Design review of a nanobody against Campylobacter lactoferrin binding protein

The site on Campylobacter lactoferrin binding protein mixes two kinds of chemistry. Its helices present aromatic, aliphatic and methionine side chains close to glutamate and aspartate, so a binder must cover nonpolar surface while accommodating charges that are costly to remove from water. The structures and binding outcomes described here all come from computational prediction, not from measurement.

Target sequence: MKKSLLFVALCAFAGQLAAAEMPAACEEYKKVSYDFIDSMAKQAQAQGKKDFDVAATKKEFEADYASIKKMSKEEQESTCNQGIAEVKELENMLKMMGSIK

Starting nanobody: QVQLQESGGGLVQAGGSLRLSCAASGHTGSLRTMGWFRQAPGKEREFVGAIYLLFGITSYADSVKDRFTISRDNAKNTVYLEMNNLKPEDTAVYYCAALNVIPDKVDEEEEYDYWGQGTQVTVSS

Predicted starting complex, target first:
């Protein structure tokens, strides 16, 4: 028996045990999403409005984020980059409409 | 590639409430914006309100603000229009519309690519 075969199998097993971190794009997606949600909440409070539920909105984001965790790394990165762009597009549209600053 | 089906229309007395539903089917994972429009007899179709599906951000026409509420289900395949304190002026065919992007002008019907067939709401005095 070749001892190198057992070593290769252990290396492959150790590689599979390495924690699969979310891509940096997904950490950014979470950050920009939370910043946007908090900004909307602060603006609603300043206007005396109670129609924006921060906790429920963040809870829904976390459920969506958990679904992204189940994707391949390539799909995670693509999905999170698209999410970043969409948050920015929504923010720009709301600013142009005068709904936020 | 997206089909929209409205439901929940009917006859209601002034001051009453009604909830409309719009179920989306097909390639719904790409949807980003859903809107409600209405057309009264002899009038042009007008914007009622919209929801941006990403964070559930809503926008409403001034005429229905504070009386109408748009929400969505957890799967983001169904949106609702909750109509309270209904007036005879709210009598119309209500249409659901959808779009794969966040549009520049959410209240313009020309921005929307997908449309349902409409549901009649009649408010009696």
């Amino acid at each position: 028996m070749k001892k190198s075969l057992l070593f290769v199998a252990l290396c492959a097993f150790a590689g599979q045990l390495a924690a699969a971190e979310m891509p940096a794009a997904c950490e950014e997606y979470k950050k920009v999403s939370y910043d946007f949600i908090d900004s909307m909440a602060k603006q609603a409070q300043a206007q005396g409005k109670k129609d924006f539920d921060v906790a429920a909105t963040k809870k829904e984001f976390e459920a969506d984020y958990a679904s992204i965790k189940k994707m391949s790394k390539e799909e995670q990165e693509s999905t999170c980059n698209q999410g970043i762009a969409e948050v920015k597009e929504l923010e720009n549209m709301l600013k142009m409409m005068g709904s936020i600053k | 590639q997206v089909q929209l089906q409205e439901s929940g229309g009917g006859l209601v007395q002034a001051g009453g409430s009604l909830r409309l539903s719009c179920a989306a089917s097909g390639h719904t994972g790409s949807l980003r914006t859903m809107g409600w429009f209405r057309q009264a007899p002899g009038k042009e179709r007008e914007f009622v309100g919209a929801i941006y599906l990403l964070f559930g951000i809503t926008s409403y026409a001034d005429s229905v603000k504070d009386r109408f509420t748009i929400s969505r289900d957890n799967a983001k395949n169904t949106v609702y229009l909750e109509m309270n304190n209904l007036k005879p002026e709210d009598t119309a065919v209500y249409y659901c519309a959808a779009l794969n992007v966040i549009p520049d002008k959410v209240d313009e019907e020309e921005e929307y690519d997908y449309w349902g067939q409409g549901t009649q709401v009649t408010v009696s005095s």

Residues are numbered sequentially along each chain, not by an antibody scheme. In the starting model, the binder's CDR2 loop lies against the nonpolar surface through Y52, L54, F55 and I57, and CDR3 adds I102 and V106. Binder R32, R72 and K76 form salt bridges with target E86, E60 and D64, respectively. Each candidate is made from and compared with the reference, the best design so far, which at first is the starting nanobody.

Candidate 1. R32N replaces the CDR1 arginine paired with target E86, and I102K replaces the CDR3 isoleucine resting on target E89, L90 and M93. The candidate is predicted to bind far worse and has no reliable pose. Losing a salt bridge and putting a charge against nonpolar surface are both plausible costs, which this pairing cannot separate.

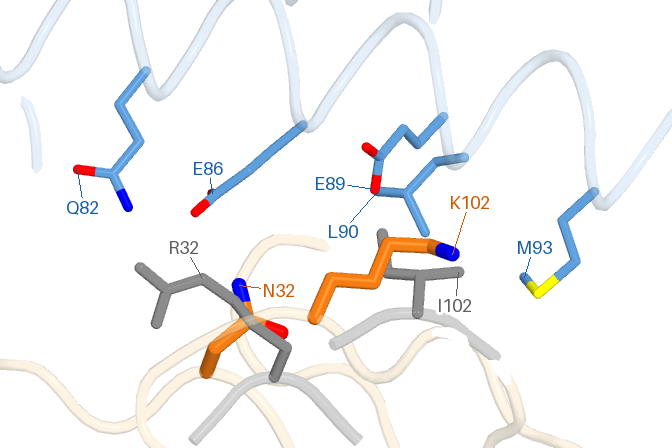
R32N and I102K near target E86, E89, L90 and M93, with old side chains gray, new ones orange and target residues blue. In every panel, a dashed line is a polar contact in that particular model; the discussion ignores those that don't recur across predictions.

Candidate 2. Y52I changes a CDR2 tyrosine that touches target L90 and M93, while I102Y puts a ring where isoleucine meets the same patch. Predicted binding is about the same, so the reference stays. I52 keeps target L90, Y102 meets target E86 and L90, and neither reaches M93. Both positions seem to tolerate another largely nonpolar side chain.

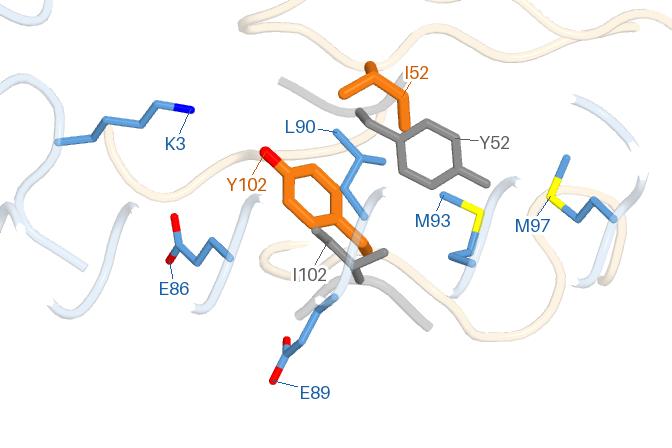
Y52I and I102Y beside target E86, E89, L90, M93 and M97.

Candidate 3. F55N replaces the CDR2 phenylalanine seated among target S33, F36, I37, T57 and V87, and I102H alters the contact with target E89, L90 and M93. This pair is predicted to bind far worse. No dependable placement emerges. A small polar amide probably cannot fill the ring's space, though the histidine may contribute.

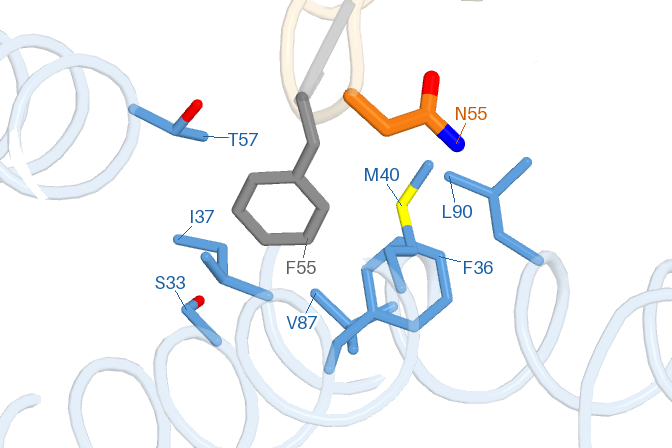
F55N among target S33, F36, I37, T57 and V87.

Candidate 4. S59R enlarges a CDR2 serine that grazes target M97, and I102V shortens the isoleucine on target E89, L90 and M93. The result is predicted to bind worse. R59 finds no lasting partner, V102 trades target M93 for E86, and binder L54 leaves target E86 and V87. That disturbance may outweigh new contacts elsewhere, including a salt bridge from binder R32 to target D64.

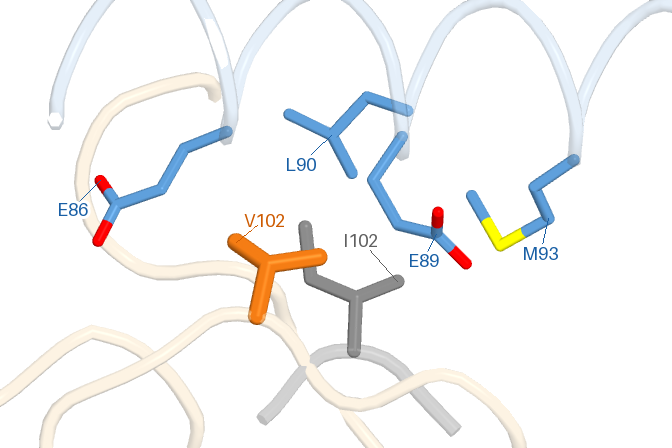
I102V beside target E86, E89, L90 and M93.

Candidate 5. Y52R replaces the tyrosine on target L90 and M93, and I57L reshapes the CDR2 isoleucine against target F36, M40, F52 and L94. The candidate is predicted to bind worse. Its pose is too uncertain to show whether the new charge, the altered branching or their combination is responsible.

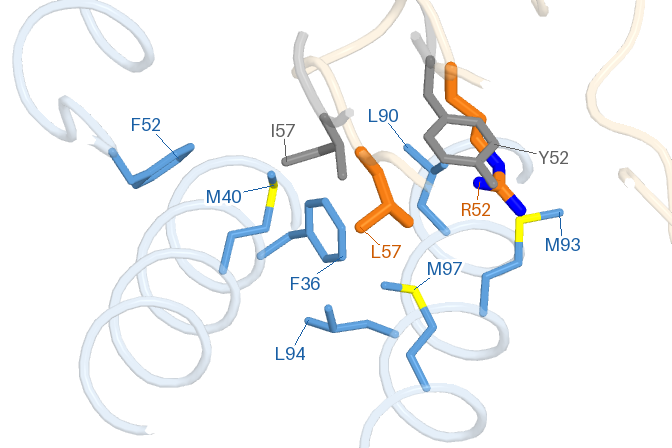
Y52R and I57L near target F36, M40, F52, L90, M93 and L94.

Candidate 6. L54E puts an acid where a CDR2 leucine touches target E86 and V87, and I102Y again replaces the isoleucine beside target L90. Predicted binding is far worse, with no trustworthy pose. Since I102Y is tolerated in candidate 2, suspicion falls on the glutamate, which could repel target E86 and would suit V87 poorly.

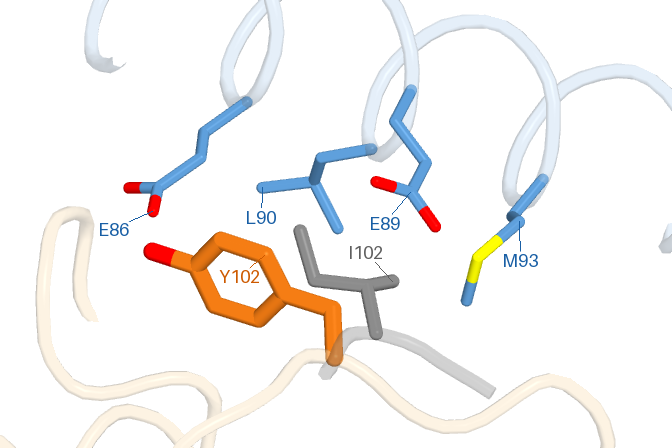
I102Y beside target E86, E89, L90 and M93.

Candidate 7. S59Y replaces the serine at the edge of target M97, and I102V trims the contact with target E89, L90 and M93. This candidate is predicted to bind about as well as the reference and is not adopted. Y59 has no stable contact, and V102 meets target E86, E89 and L90. The pose shifts, moving binder L54 from target E86 and V87 to F61 and D64, so gains and losses may cancel.

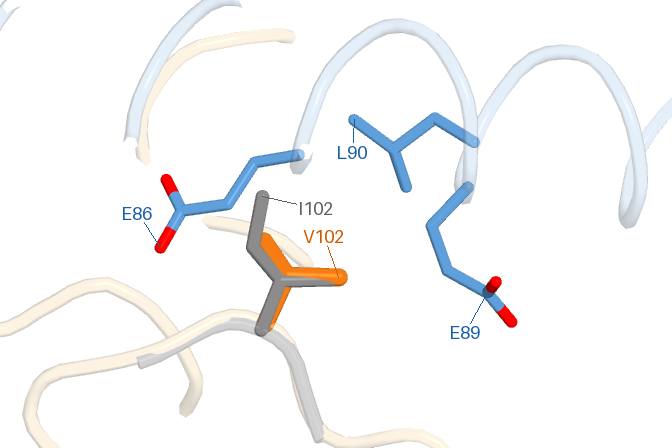
I102V near target E86, E89 and L90, with the old binder laid onto the new pose.

Candidate 8. Y52R and F55L remove the CDR2 rings that lie on target L90 and M93 and in the pocket around target F36 and I37, respectively. The pair is predicted to bind far worse and cannot be placed reliably. The drop exceeds that of candidate 5, which shares Y52R, suggesting that leucine is a poor substitute for F55.

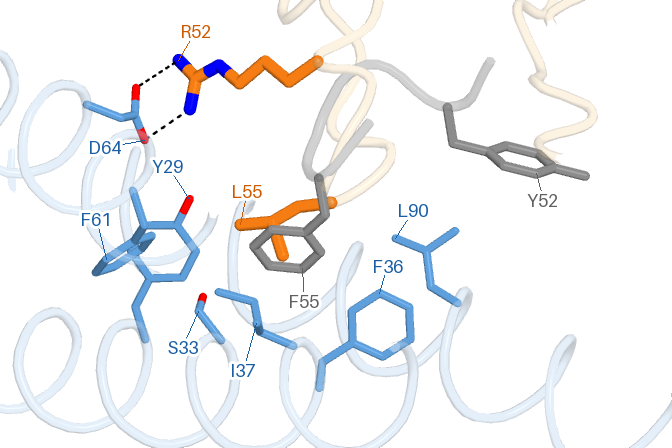
Y52R and F55L with target S33, F36, I37, F61 and L90.

Candidate 9. L54S shrinks the leucine on target E86 and V87, while F55Y adds a hydroxyl to the ring beside target F36 and I37. Binding is predicted to be far worse. Without a credible pose the cause is uncertain: serine gives up nonpolar surface, and the tyrosine hydroxyl may be buried without a hydrogen-bond partner.

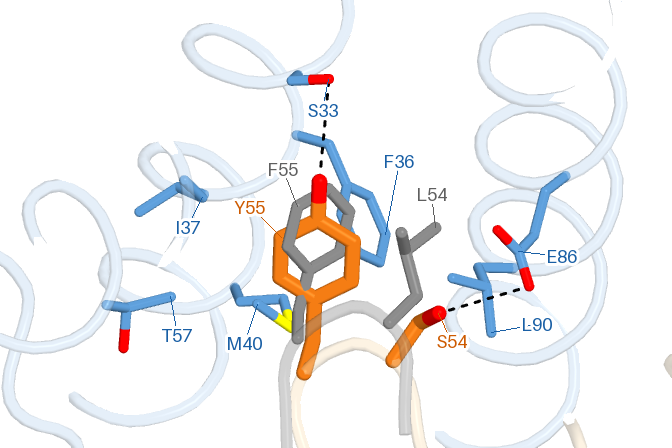
L54S and F55Y near target S33, F36, I37, E86 and L90.

Candidate 10. L54M makes the side chain on target E86 and V87 more flexible, and F55K replaces the ring between target F36, I37 and V87. The candidate is predicted to bind far worse, and its placement is unresolved. Burying a lysine charge in a mostly nonpolar pocket is the likelier cost, although methionine is not tested alone.

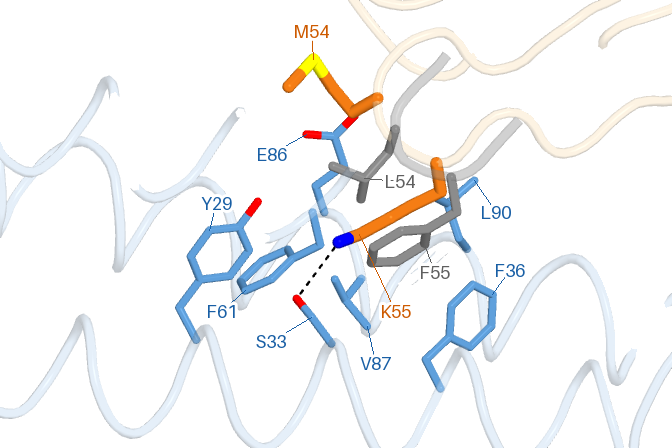
L54M and F55K near target F36, F61, E86, V87 and L90.

Candidate 11. G56S adds a side chain at a CDR2 position with no regular target contact, and P103T replaces a CDR3 proline that brushes target M93. This pair is predicted to bind better, and both changes enter the reference. S56 and T103 only graze target E60 and M93, respectively. However, binder L54 gains target L90, and binder D104 settles against target M93 and M97, while binder Y52 leaves M93 and the R72 and K76 salt bridges lapse. The benefit may be indirect, with altered backbone preferences improving how neighbouring residues sit.

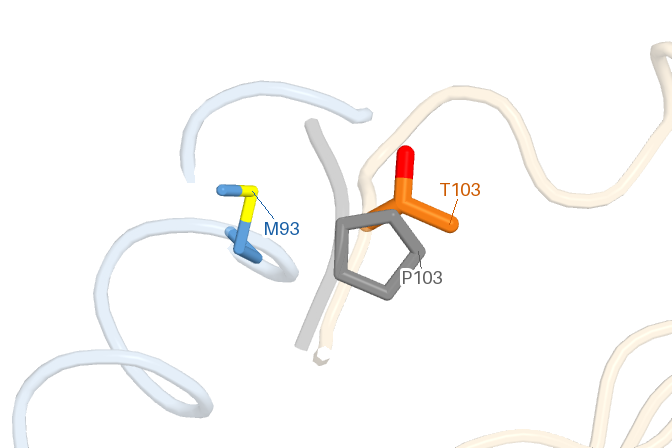
P103T beside target M93.

Candidate 12. Y52R replaces a tyrosine that now lies on target L90 and L94, and K105E reverses a CDR3 charge with no consistent target partner. The candidate is predicted to bind worse than the new reference. R52 touches target M93, E105 remains unengaged, binder L54 loses target V87, and binder I57 exchanges target F52 and L94 for L90. Rearranged packing or added negative charge near an acidic site could be responsible.

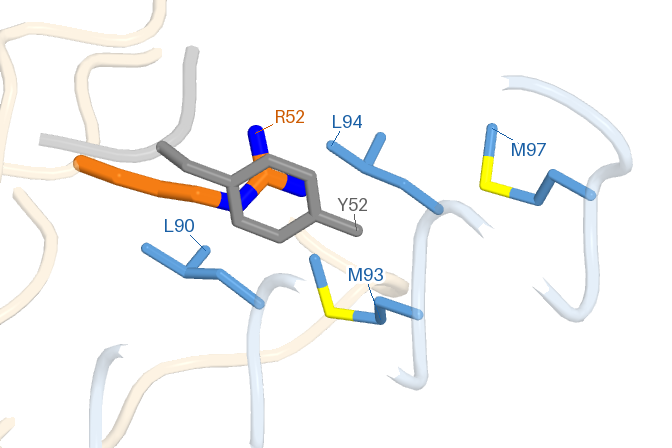
Y52R near target L90, M93, L94 and M97.

Candidate 13. S56A removes the hydroxyl near target E60, and I57S replaces the isoleucine against target F36, M40, F52 and L94. The result is predicted to bind far worse. A56 makes no lasting contact, and S57 only skims target M40 and L94. Lost nonpolar bulk at position 57 is probably the main cost, given how lightly S56 touches the target.

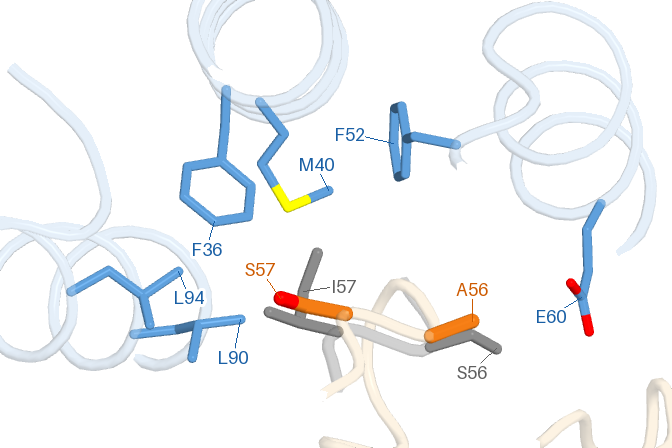
S56A and I57S with target F36, M40, F52, E60 and L94.

Candidate 14. L54V shortens the leucine spanning target E86, V87 and L90, and D104E lengthens the CDR3 aspartate on target M93 and M97. The pair is predicted to bind far worse. V54 retains only target L90, and E104 only target M93. Both changes preserve chemical class, so length and shape appear to matter at one or both positions.

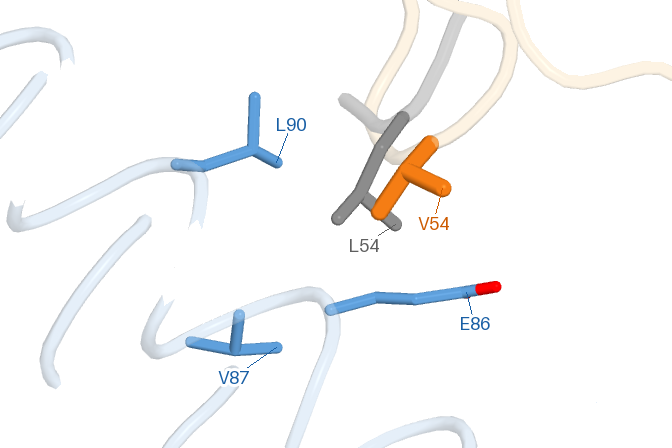
L54V beside target E86, V87 and L90.

Candidate 15. G29S in CDR1 and N100P in CDR3 replace residues that make no sustained contact with the target. Predicted binding is essentially unchanged, and neither is kept. The new residues also stay clear of the target, which suggests that these loops can accept some backbone restriction here.

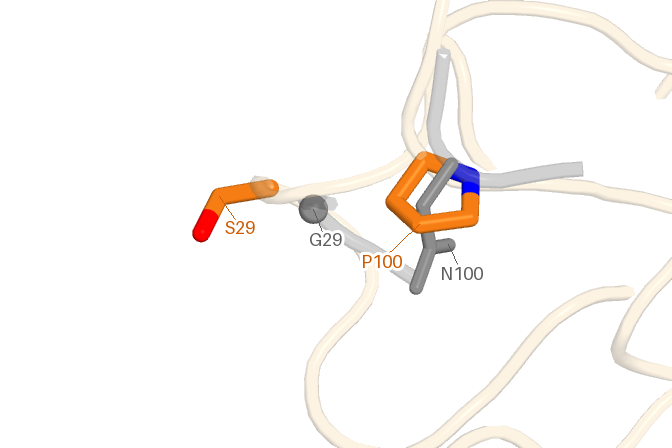
G29S and N100P, with no target residue close enough to be drawn.

Candidate 16. F55L replaces the ring among target S33, F36, I37, T57 and V87, and D104A trims the aspartate on target M93 and M97. This candidate is predicted to bind far worse. L55 touches target F36, I37 and F61 but misses S33, T57 and V87, while A104 keeps only target M97. Binder S56 and R72 gain polar links to target E60, which apparently cannot offset the lost packing. Either change may contribute, though F55L also accompanies the large drop in candidate 8.

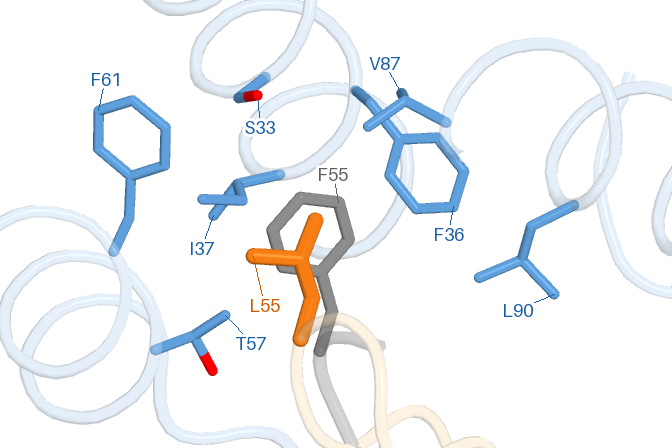
F55L among target S33, F36, I37, T57, F61 and V87.

Candidate 17. L31I alters a CDR1 leucine with no persistent target contact, and Y52R replaces the tyrosine on target L90 and L94. The candidate is predicted to bind better and becomes the reference. I31 stays off the target, while R52 reaches I100 in a target loop. Binder F55 gains target F61 and L90, and S56 hydrogen-bonds to target E60, although binder I57 and I102 give up some contacts. A better-seated CDR2 may explain the gain. Because Y52R also appears in losing candidates, its value seems to depend on accompanying changes, and neither change earns the credit alone.

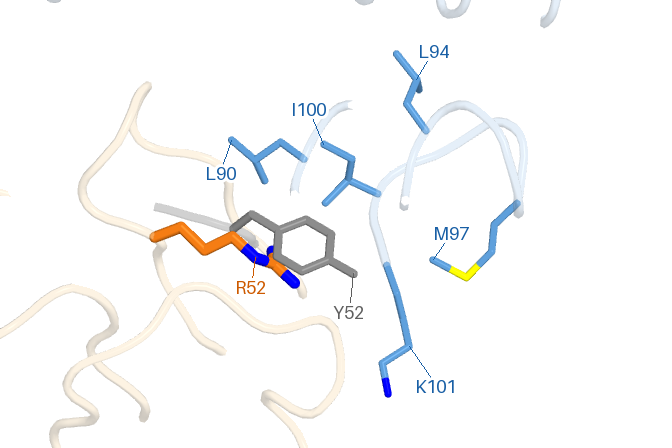
Y52R near target L90, L94, M97, I100 and K101.

Candidate 18. L99A and V106P change CDR3 residues that have no steady hold on the target in the current reference. The pair is predicted to bind far worse and is dropped. P106 touches target M97 and binder R52 gains target L90 and M93, but binder F55 loses target F61, I57 loses target I100, and the S56 hydrogen bond disappears. A smaller side chain or a stiffer backbone may reshape CDR3 enough to unsettle CDR2.

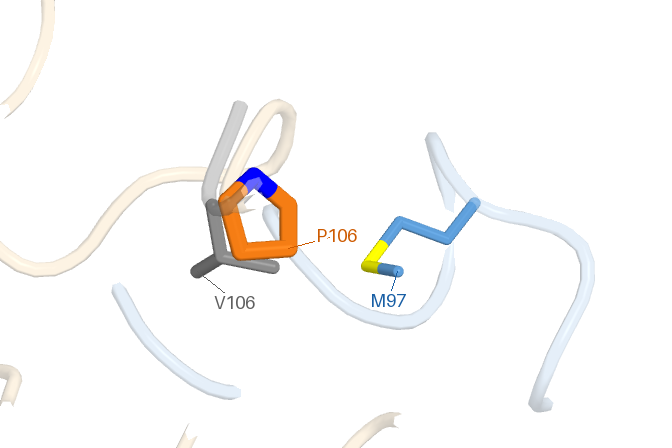
V106P beside target M97, with the old binder laid onto the new pose.

The best design is candidate 17, which carries L31I, Y52R, G56S and P103T. It is predicted to bind far better than the starting nanobody, and its interface is modelled with confidence.

Final sequence: QVQLQESGGGLVQAGGSLRLSCAASGHTGSIRTMGWFRQAPGKEREFVGAIRLLFSITSYADSVKDRFTISRDNAKNTVYLEMNNLKPEDTAVYYCAALNVITDKVDEEEEYDYWGQGTQVTVSS

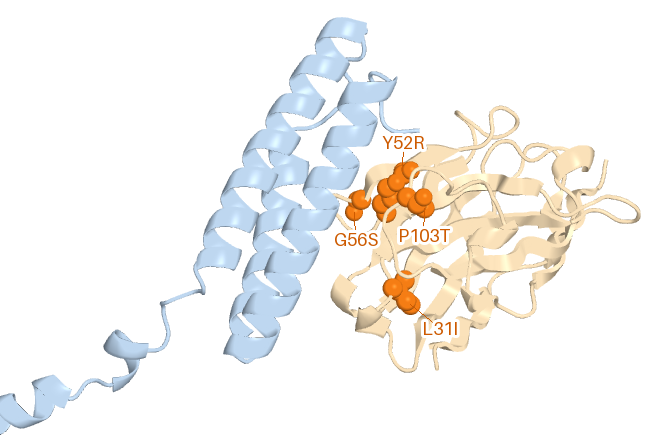
The final complex, with the target pale blue, the binder pale orange and side chains that differ from the start as orange spheres.

For this target, the predictions favor a closely fitted nonpolar core in CDR2. Binder F55 fills the pocket lined by target S33, F36, I37, T57, F61, V87 and L90. Beside it, binder L54 covers target E86, V87 and L90, and binder I57 meets target M40, L90 and I100. Every candidate that alters one of these residues is predicted to bind worse or far worse. Although the changes always come in pairs, the pattern supports keeping leucine at 54, phenylalanine at 55 and isoleucine at 57.

Around that core, the favored design offers partners for the target's charges. Binder R32 pairs with target E86, binder R72 with target E60 and D64, and binder S56 hydrogen-bonds to target E60. Target K101 takes a salt bridge from binder D107 and a backbone hydrogen bond from binder S59. There is more latitude at binder position 102, where valine and tyrosine each appear in a candidate with unchanged predicted binding, and at 52, where arginine is favored only alongside I31, S56 and T103.

The predictions argue against charged, polar or smaller side chains in the core, and against assuming that a conservative swap there is safe. They also counsel care with CDR3 residues such as L99, D104 and V106, since even changes at positions with little target contact can come with a shift in how the core sits.